User: What chemical problem does this site on the Cupin 2 conserved barrel domain-containing protein from Chloroflexota pose for an antibody Fv?

Target sequence: MSARPGLEIFSWNQTGYKPLVFSHDWQVALLNWEPIFDLEKAGQIERHNHTDEVFVLVKGRAVLFCIAPDGEMQVENMLPNVVYNVTKGTWHNLLSTRDATWIIVENRDTHLSDAEYRQLSSSERSYLLSCLPEWIEG

Starting design: VH: EVQLVESGGGLVQPGGSLKLSCAASGFTFSFHSMNWVRQAPGKGLEWVARINNKAYDYDTYYADSVKDRFTISRDDSKNTAYLQMNNLKTEDTAVYYCARGHPRAPEVIDYWGQGTLVTVSS VL: QTVVTQEPSLTVSPGGTVTLTCGSSTGADINDYFVNWVQQKPGQAPRGLIGSTTSRISGTPARFSGSLLGGKAALTLSGVQPEDEAEYYCLLADYKYAVFGGGTKLTVL

Structure prediction before any mutation:
Amino acid sequence: MSARPGLEIFSWNQTGYKPLVFSHDWQVALLNWEPIFDLEKAGQIERHNHTDEVFVLVKGRAVLFCIAPDGEMQVENMLPNVVYNVTKGTWHNLLSTRDATWIIVENRDTHLSDAEYRQLSSSERSYLLSCLPEWIEG
Amino acid sequence: EVQLVESGGGLVQPGGSLKLSCAASGFTFSFHSMNWVRQAPGKGLEWVARINNKAYDYDTYYADSVKDRFTISRDDSKNTAYLQMNNLKTEDTAVYYCARGHPRAPEVIDYWGQGTLVTVSS
Amino acid sequence: QTVVTQEPSLTVSPGGTVTLTCGSSTGADINDYFVNWVQQKPGQAPRGLIGSTTSRISGTPARFSGSLLGGKAALTLSGVQPEDEAEYYCLLADYKYAVFGGGTKLTVL
């Protein structure tokens, strides 16, 4: 078995979610803008049923929206250097500018093994649109 | 249970055409990108094409070896992906597998069908 | 354009540990890609094991792990079972294109 170096350095400049750092149960990833984060594409949402997922905005502007088990939607205009923890079982997704980047922390394998998807309902989408910050269009 | 069932393979002469189908069940097809991968007899795997889901604008990508001869498509209302193969060559002889991509990571291939054989010979 | 290289064959004893590697011969940085690992047993359809370089696909046994190692992607099998004898392909992908390596034949003796 090869020894790991004492310092590992990673970057990710492509579209999408790239897991980079791994330890026993958790991983750290970089996420860059994806087409699904454009407002006109908003509809798909996801949840992870076993563990939480942490979002930290690094660059760009973003909205994190969540639907709690009781159906209440929370829409957050994200600030840099703030830790947003999406608790297990909570439906969520992002909207963002195309230069947006996040640090993501979650349990290992989660995005491939513990992800459930659905579409926003018409009423959910309407509420989301009513909560959006002005910058989302421009 | 996830199932991918390929069909449409067969014997065809060089220069001919075939259309392959991949019928999907057990999952929400419209959330997934879809791939075709082939394996010539006694050889390794060769990625052929991908079609993205609606969220990724149904964009299509092809290996250089098949570009301009093959067309990947999908019909989400029928839960089916297709591969139209034109101007077939003997080197296109292979088992063709349908393979499912991931909703948020369209480059990931997680489930495979059993394949359909295409033989291109005189 | 990218050529993906894998060891042609490797041998391991049952219960042993083996690491398969996947790299680009054209000098491309493996960190700029996603890596899938795919298992194929003789006469069978392929089976996905690892996606996103390190993440196990649902149903992949815990003895399989994906990682980055010395500028290459790696698939490590710990506690190898006789049924792990197979050909293992890596697939180097980005959001557009994908290229398979030549495969590694793993023999369990």

Expert: The site mixes aromatic and aliphatic side chains with charges of both signs, so a binder must cover greasy surface while accommodating the polar groups beside it. Every structure and binding outcome here comes from computation, not measurement. Numbering is sequential along each chain, and each step is compared with the working design, the best variant so far.

User: What does heavy-chain D57F do?

Expert: It ranks worse, so the starting sequence remains the working design. In CDR-H2, the aspartate forms a salt bridge with target K41. Phenylalanine lies against target P35 and K41 but cannot pair with the lysine's charge, which suggests that the added nonpolar contact does not repay the lost bridge.

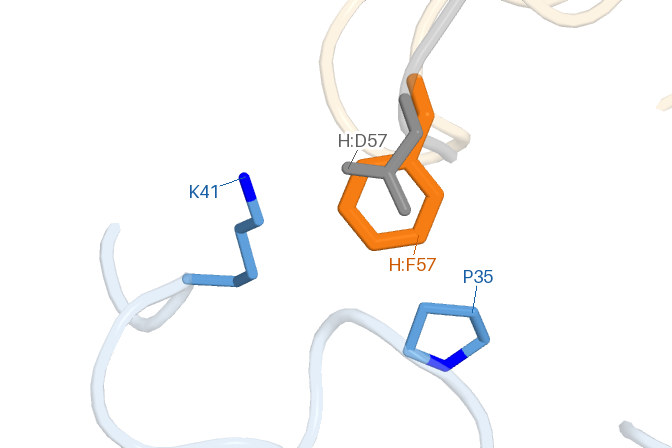
Heavy-chain D57F is shown with target P35 and K41, with the old side chain gray, the new one orange and target residues blue. Only one of the repeated predictions is pictured each time, with dashes for its possible hydrogen bonds; the discussion ignores those that don't recur across predictions.

User: How about light-chain T54Y?

Expert: Predicted affinity is about the same, and threonine stays. Both side chains rest on target F22 from CDR-L2. A few heavy-chain contacts shift, but offering the target's ring an aromatic partner brings no evident advantage.

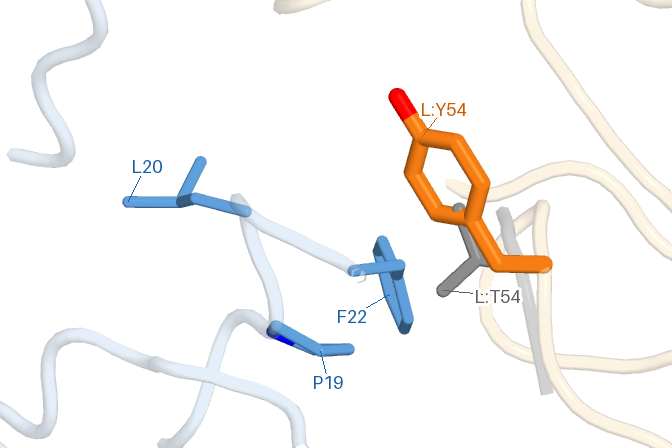
Light-chain T54Y appears beside target P19, L20 and F22.

User: And light-chain I57V?

Expert: This replacement is predicted to be harmless, though it is not adopted. Either CDR-L2 side chain only grazes target L112 and S113, so trimming one carbon probably removes little useful surface.

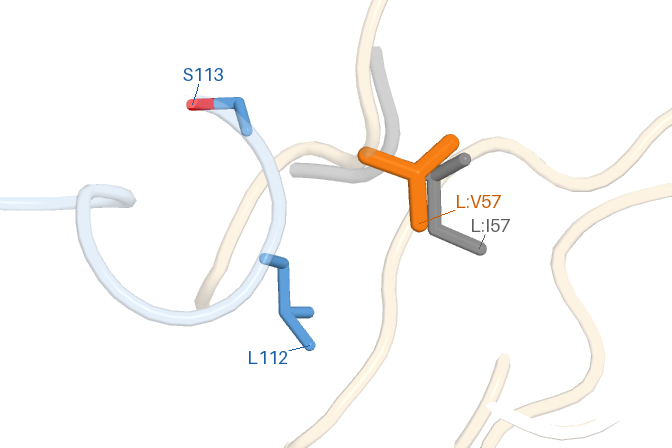
Target L112 and S113 are drawn with light-chain I57V.

User: What happens with light-chain T54Q?

Expert: It ranks better and enters the working design. Glutamine keeps the contact with target F22. Elsewhere, heavy-chain A55 gains a backbone hydrogen bond to target K41, and heavy-chain H102 meets target Y117. Both additions also appear with tyrosine at this position, however, so the contacts do not explain glutamine's advantage.

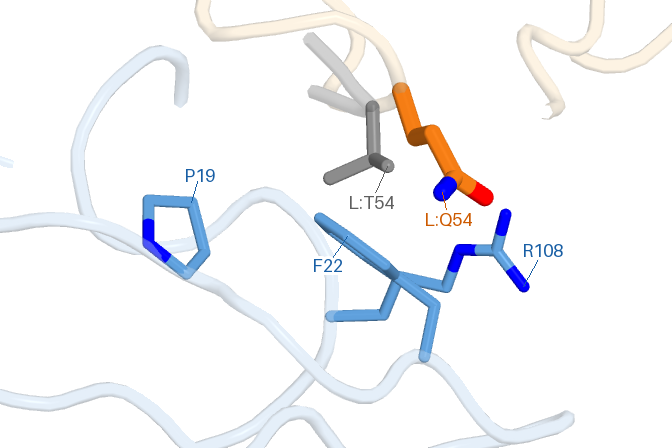
Light-chain T54Q is shown near target P19, F22 and R108.

User: How does light-chain Y95L fare?

Expert: It is predicted to improve binding and is carried forward. This CDR-L3 position sits against target T15 both before and after. A smaller aliphatic side chain may fit there more easily than a phenol ring, but no new contact accounts for the gain.

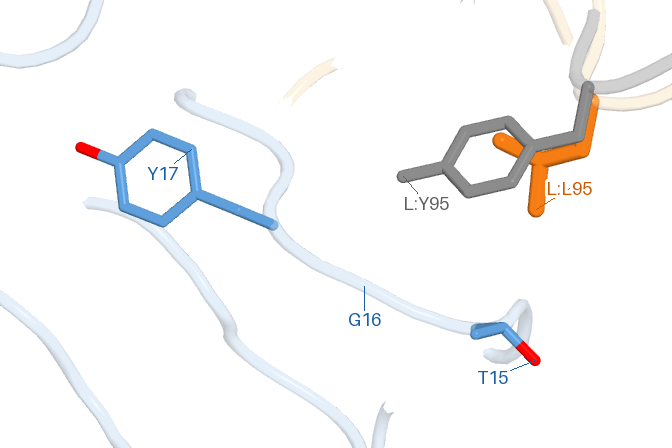
Target T15, G16 and Y17 accompany light-chain Y95L.

User: What about heavy-chain P103F?

Expert: The ranking hardly moves, so proline stays in CDR-H3. Phenylalanine keeps proline's contact with target Y117 and adds target A115. Heavy-chain H32 also engages that tyrosine, while heavy-chain H102 and R104 lose touch with it. The larger ring seems mainly to redistribute contacts.

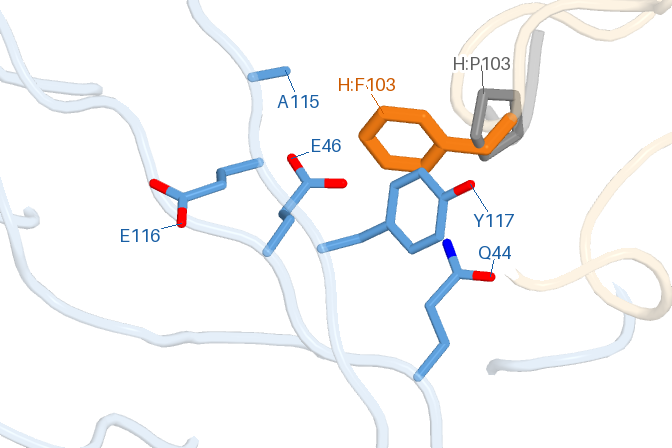
Heavy-chain P103F is drawn with target Q44, E46, A115, E116 and Y117.

User: What is the effect of light-chain N31R?

Expert: Predicted affinity is essentially unchanged, and the working design keeps asparagine. This CDR-L1 residue makes a backbone hydrogen bond to target K18 in either form. The longer, charged side chain finds no additional partner in this step.

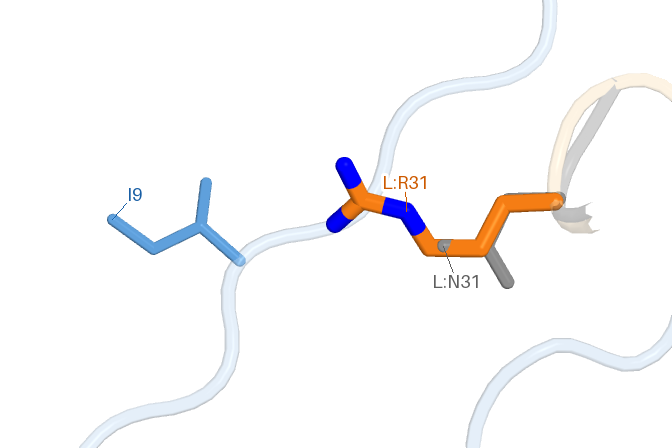
Light-chain N31R appears next to target I9.

User: And light-chain S52D?

Expert: It ranks about level and is set aside. Like serine, aspartate in CDR-L2 touches target P19 and hydrogen-bonds to target H111. It adds a salt bridge with target K18, but light-chain N31 loses its backbone bond to that lysine, so the effects may cancel.

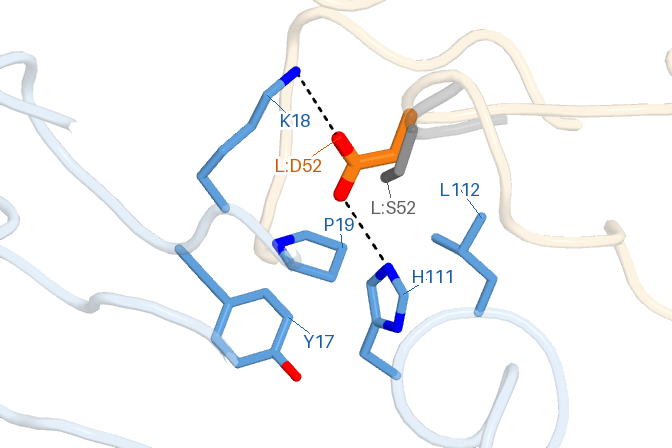
Light-chain S52D is shown among target Y17, K18, P19, H111 and L112.

User: What if heavy-chain N52Y, H102P and A105L are combined with light-chain N31R?

Expert: Predicted affinity is higher, and all four replacements join the working design. In CDR-H3, alanine 105 only brushes target L112, whereas leucine settles against target Y17 and L112, plausibly burying more nonpolar surface. Proline 102 in the same loop keeps target L112 but gives up histidine's contact with target Y117 and its hydrogen bond to the backbone of target H111. Heavy-chain position 52 has no stable target contact either way.

Light-chain R31 keeps its bond to target K18 and now reaches target F10 and the backbone of I9. Among other shifts, heavy-chain R104 trades target Y117 for Y17 and H111, and light-chain Q54 gains a backbone hydrogen bond to target R108. This step cannot credit any single replacement.

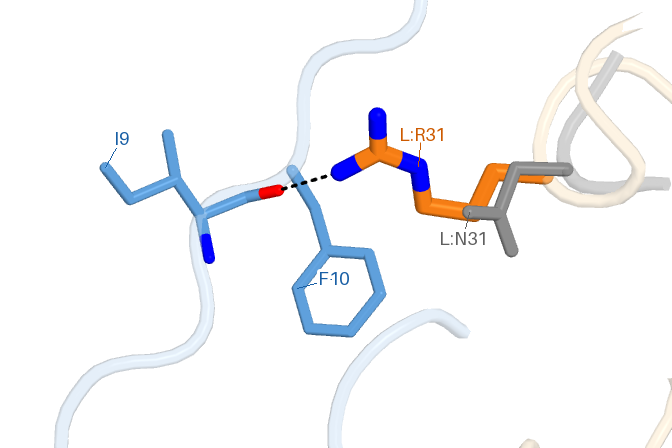
Light-chain N31R is drawn with target I9 and F10.

User: How do heavy-chain F31T, A55I and L105I do together with light-chain I57L?

Expert: The combination is predicted to impair binding and is dropped. In CDR-H1, phenylalanine 31 spreads across target Q44, Y117, R118 and Q119, while threonine scarcely reaches Q44. Heavy-chain I105 keeps target Y17 but exchanges L112 for P19 and H111. Heavy-chain I55 adds target P35, and light-chain position 57 stays marginal. Losing the broad aromatic contact is a plausible cause, though it is not isolated.

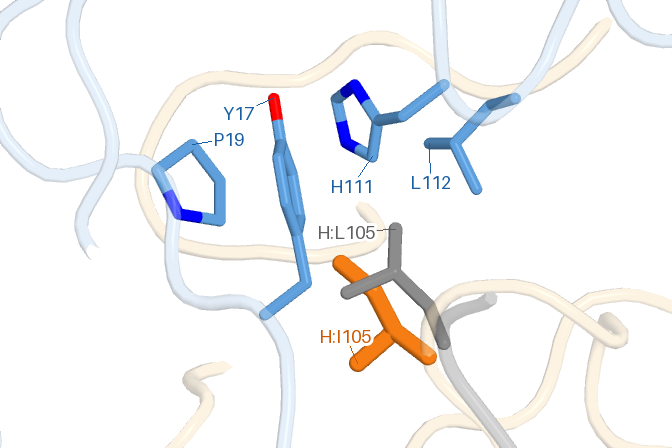
Heavy-chain L105I appears with target Y17, P19, H111 and L112.

User: What about heavy-chain F31E, D57Q and R104N with light-chain I57V?

Expert: This variant ranks far worse, and none of it is kept. Heavy-chain R104 forms salt bridges with target E34 and E46, hydrogen-bonds to N93 and lies against Y17 and H111; the short, neutral asparagine retains only H111. Heavy-chain Q57 loses the bridge to target K41. Heavy-chain E31 hydrogen-bonds to target Q44 and Q119 but covers less than the ring does, and light-chain V57 remains peripheral. The lost charge pairs probably matter, although their share cannot be separated.

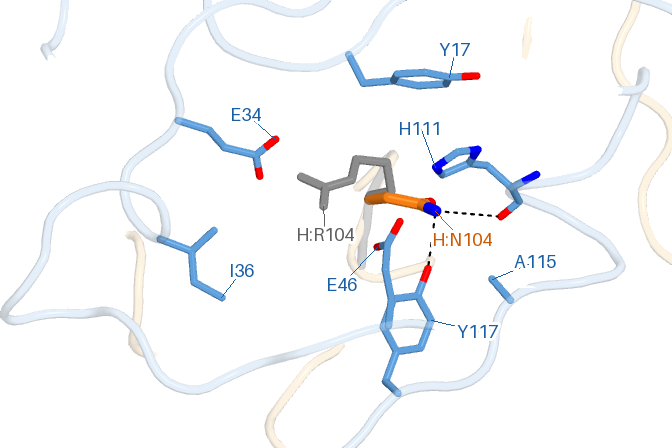
Heavy-chain R104N is shown with target residues including Y17, E34, E46 and H111.

User: What does light-chain Q54E do?

Expert: It is predicted to be harmless but no help, so glutamine stays. Glutamate preserves the contact with target F22 and the backbone bond to target R108, and adds a salt bridge to that arginine. The cost of stripping water from the charges may offset their attraction.

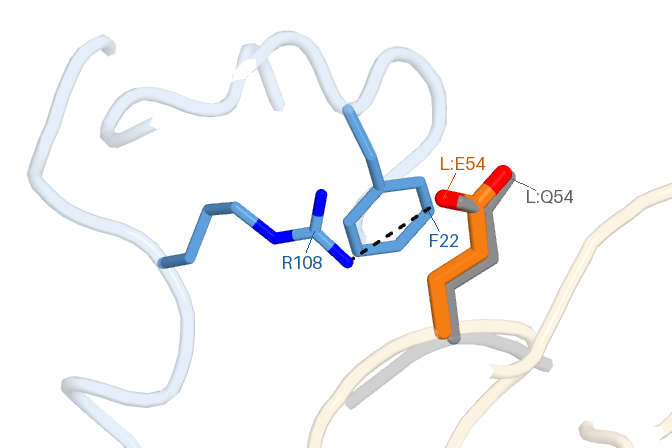
Target F22 and R108 are drawn beside light-chain Q54E.

User: And light-chain R31N?

Expert: Reverting leaves predicted affinity about where it is, and arginine remains. Asparagine loses the hydrogen bond to the backbone of target I9 but still contacts target F10 and K18. Since this exchange is neutral in both directions, the gain from the earlier combination likely comes from its heavy-chain replacements.

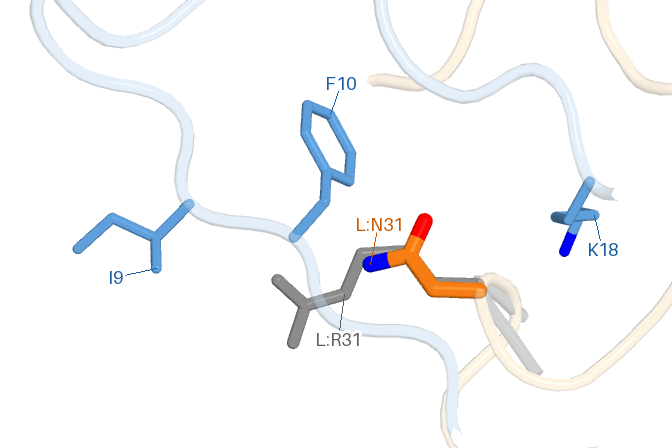
Light-chain R31N appears with target I9, F10 and K18.

User: How does heavy-chain L105G fare?

Expert: Predicted affinity is far lower, so leucine is retained. Glycine gives up target Y17 and L112 and only skims E34. Nearby, heavy-chain P102 loses target L112 and heavy-chain R104 loses target H111, and contacts gained elsewhere do not compensate. This single replacement suggests that leucine is a hydrophobic anchor, though glycine's flexibility may also unsettle CDR-H3.

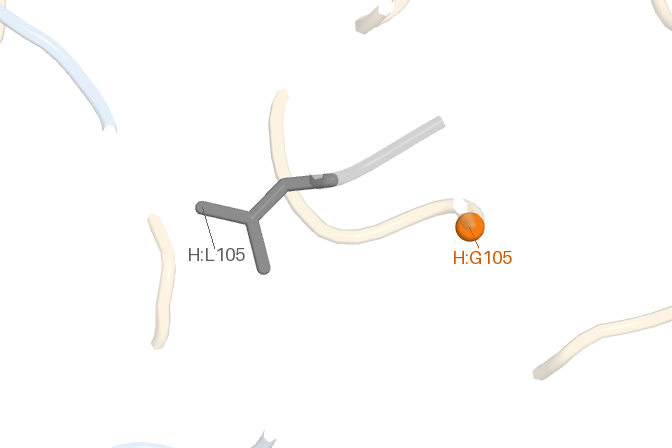
Heavy-chain L105G is shown with the old binder laid onto the new pose, with no target residue close enough to draw.

User: What about light-chain R56H?

Expert: The two rank about equally, and arginine stays. Both make a backbone hydrogen bond from CDR-L2 to target D109. Histidine removes the close approach of like charges with target R108, but that repulsion apparently costs little.

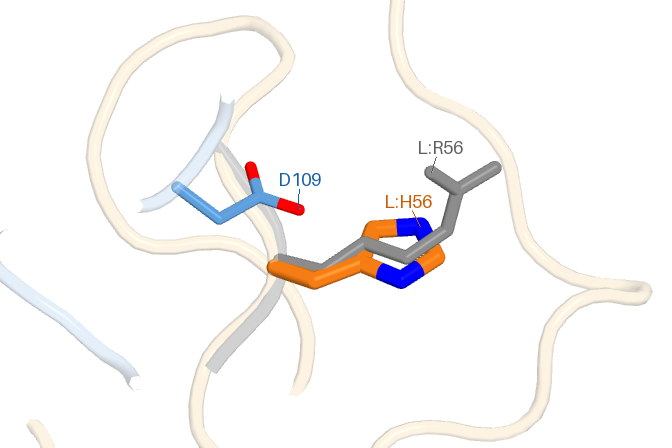
Light-chain R56H is drawn next to target D109.

User: And heavy-chain R104K?

Expert: It is predicted to leave binding much the same and is not adopted. Lysine still lies against target Y17 and H111 and pairs with E34, while the links to target E46 and N93 disappear. A long, positive side chain seems sufficient without arginine's full network.

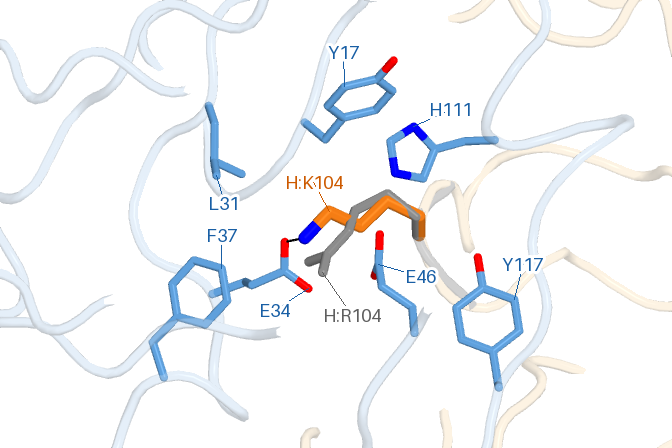
Heavy-chain R104K appears with target residues including Y17, E34, E46 and H111.

User: Which design ranks best overall?

Expert: It is the working design carrying heavy-chain N52Y, H102P and A105L with light-chain N31R, T54Q and Y95L. It ranks far better than the start, and its interface is predicted with confidence.

Final design: VH: EVQLVESGGGLVQPGGSLKLSCAASGFTFSFHSMNWVRQAPGKGLEWVARIYNKAYDYDTYYADSVKDRFTISRDDSKNTAYLQMNNLKTEDTAVYYCARGPPRLPEVIDYWGQGTLVTVSS VL: QTVVTQEPSLTVSPGGTVTLTCGSSTGADIRDYFVNWVQQKPGQAPRGLIGSTQSRISGTPARFSGSLLGGKAALTLSGVQPEDEAEYYCLLADLKYAVFGGGTKLTVL

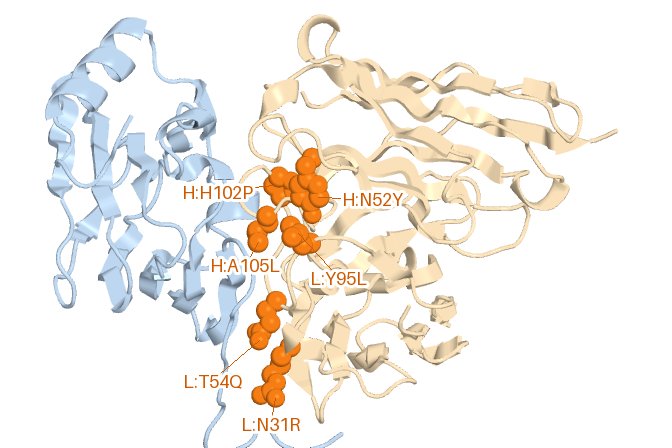
The whole final complex is shown with the target pale blue, the binder pale orange and side chains that differ from the start as orange spheres.

User: What does this target want from a binder?

Expert: The predictions favor a CDR-H3 that sets hydrophobic bulk beside positive charge: leucine at heavy-chain 105 against target Y17 and L112, and arginine or lysine at heavy-chain 104 reaching target E34. They also favor aspartate at heavy-chain 57 opposite target K41. Phenylalanine at heavy-chain 31 appears useful over target Q44 and Y117 through Q119, though its importance, like that of the charge at 104, is inferred from combined replacements.

On the light chain, they prefer glutamine or glutamate at 54, beside target F22, and leucine over tyrosine at 95, although that leucine has no steady target contact in the final model. Light-chain positions 31, 52, 56 and 57 tolerate the single replacements tried, and extra salt bridges or larger rings bring no automatic gain. The changes to avoid, by these predictions, are removing the side chain at heavy-chain 105, trading the heavy-chain 57 acid for a ring, and stripping the heavy chain's aromatic contact and charge pairs together.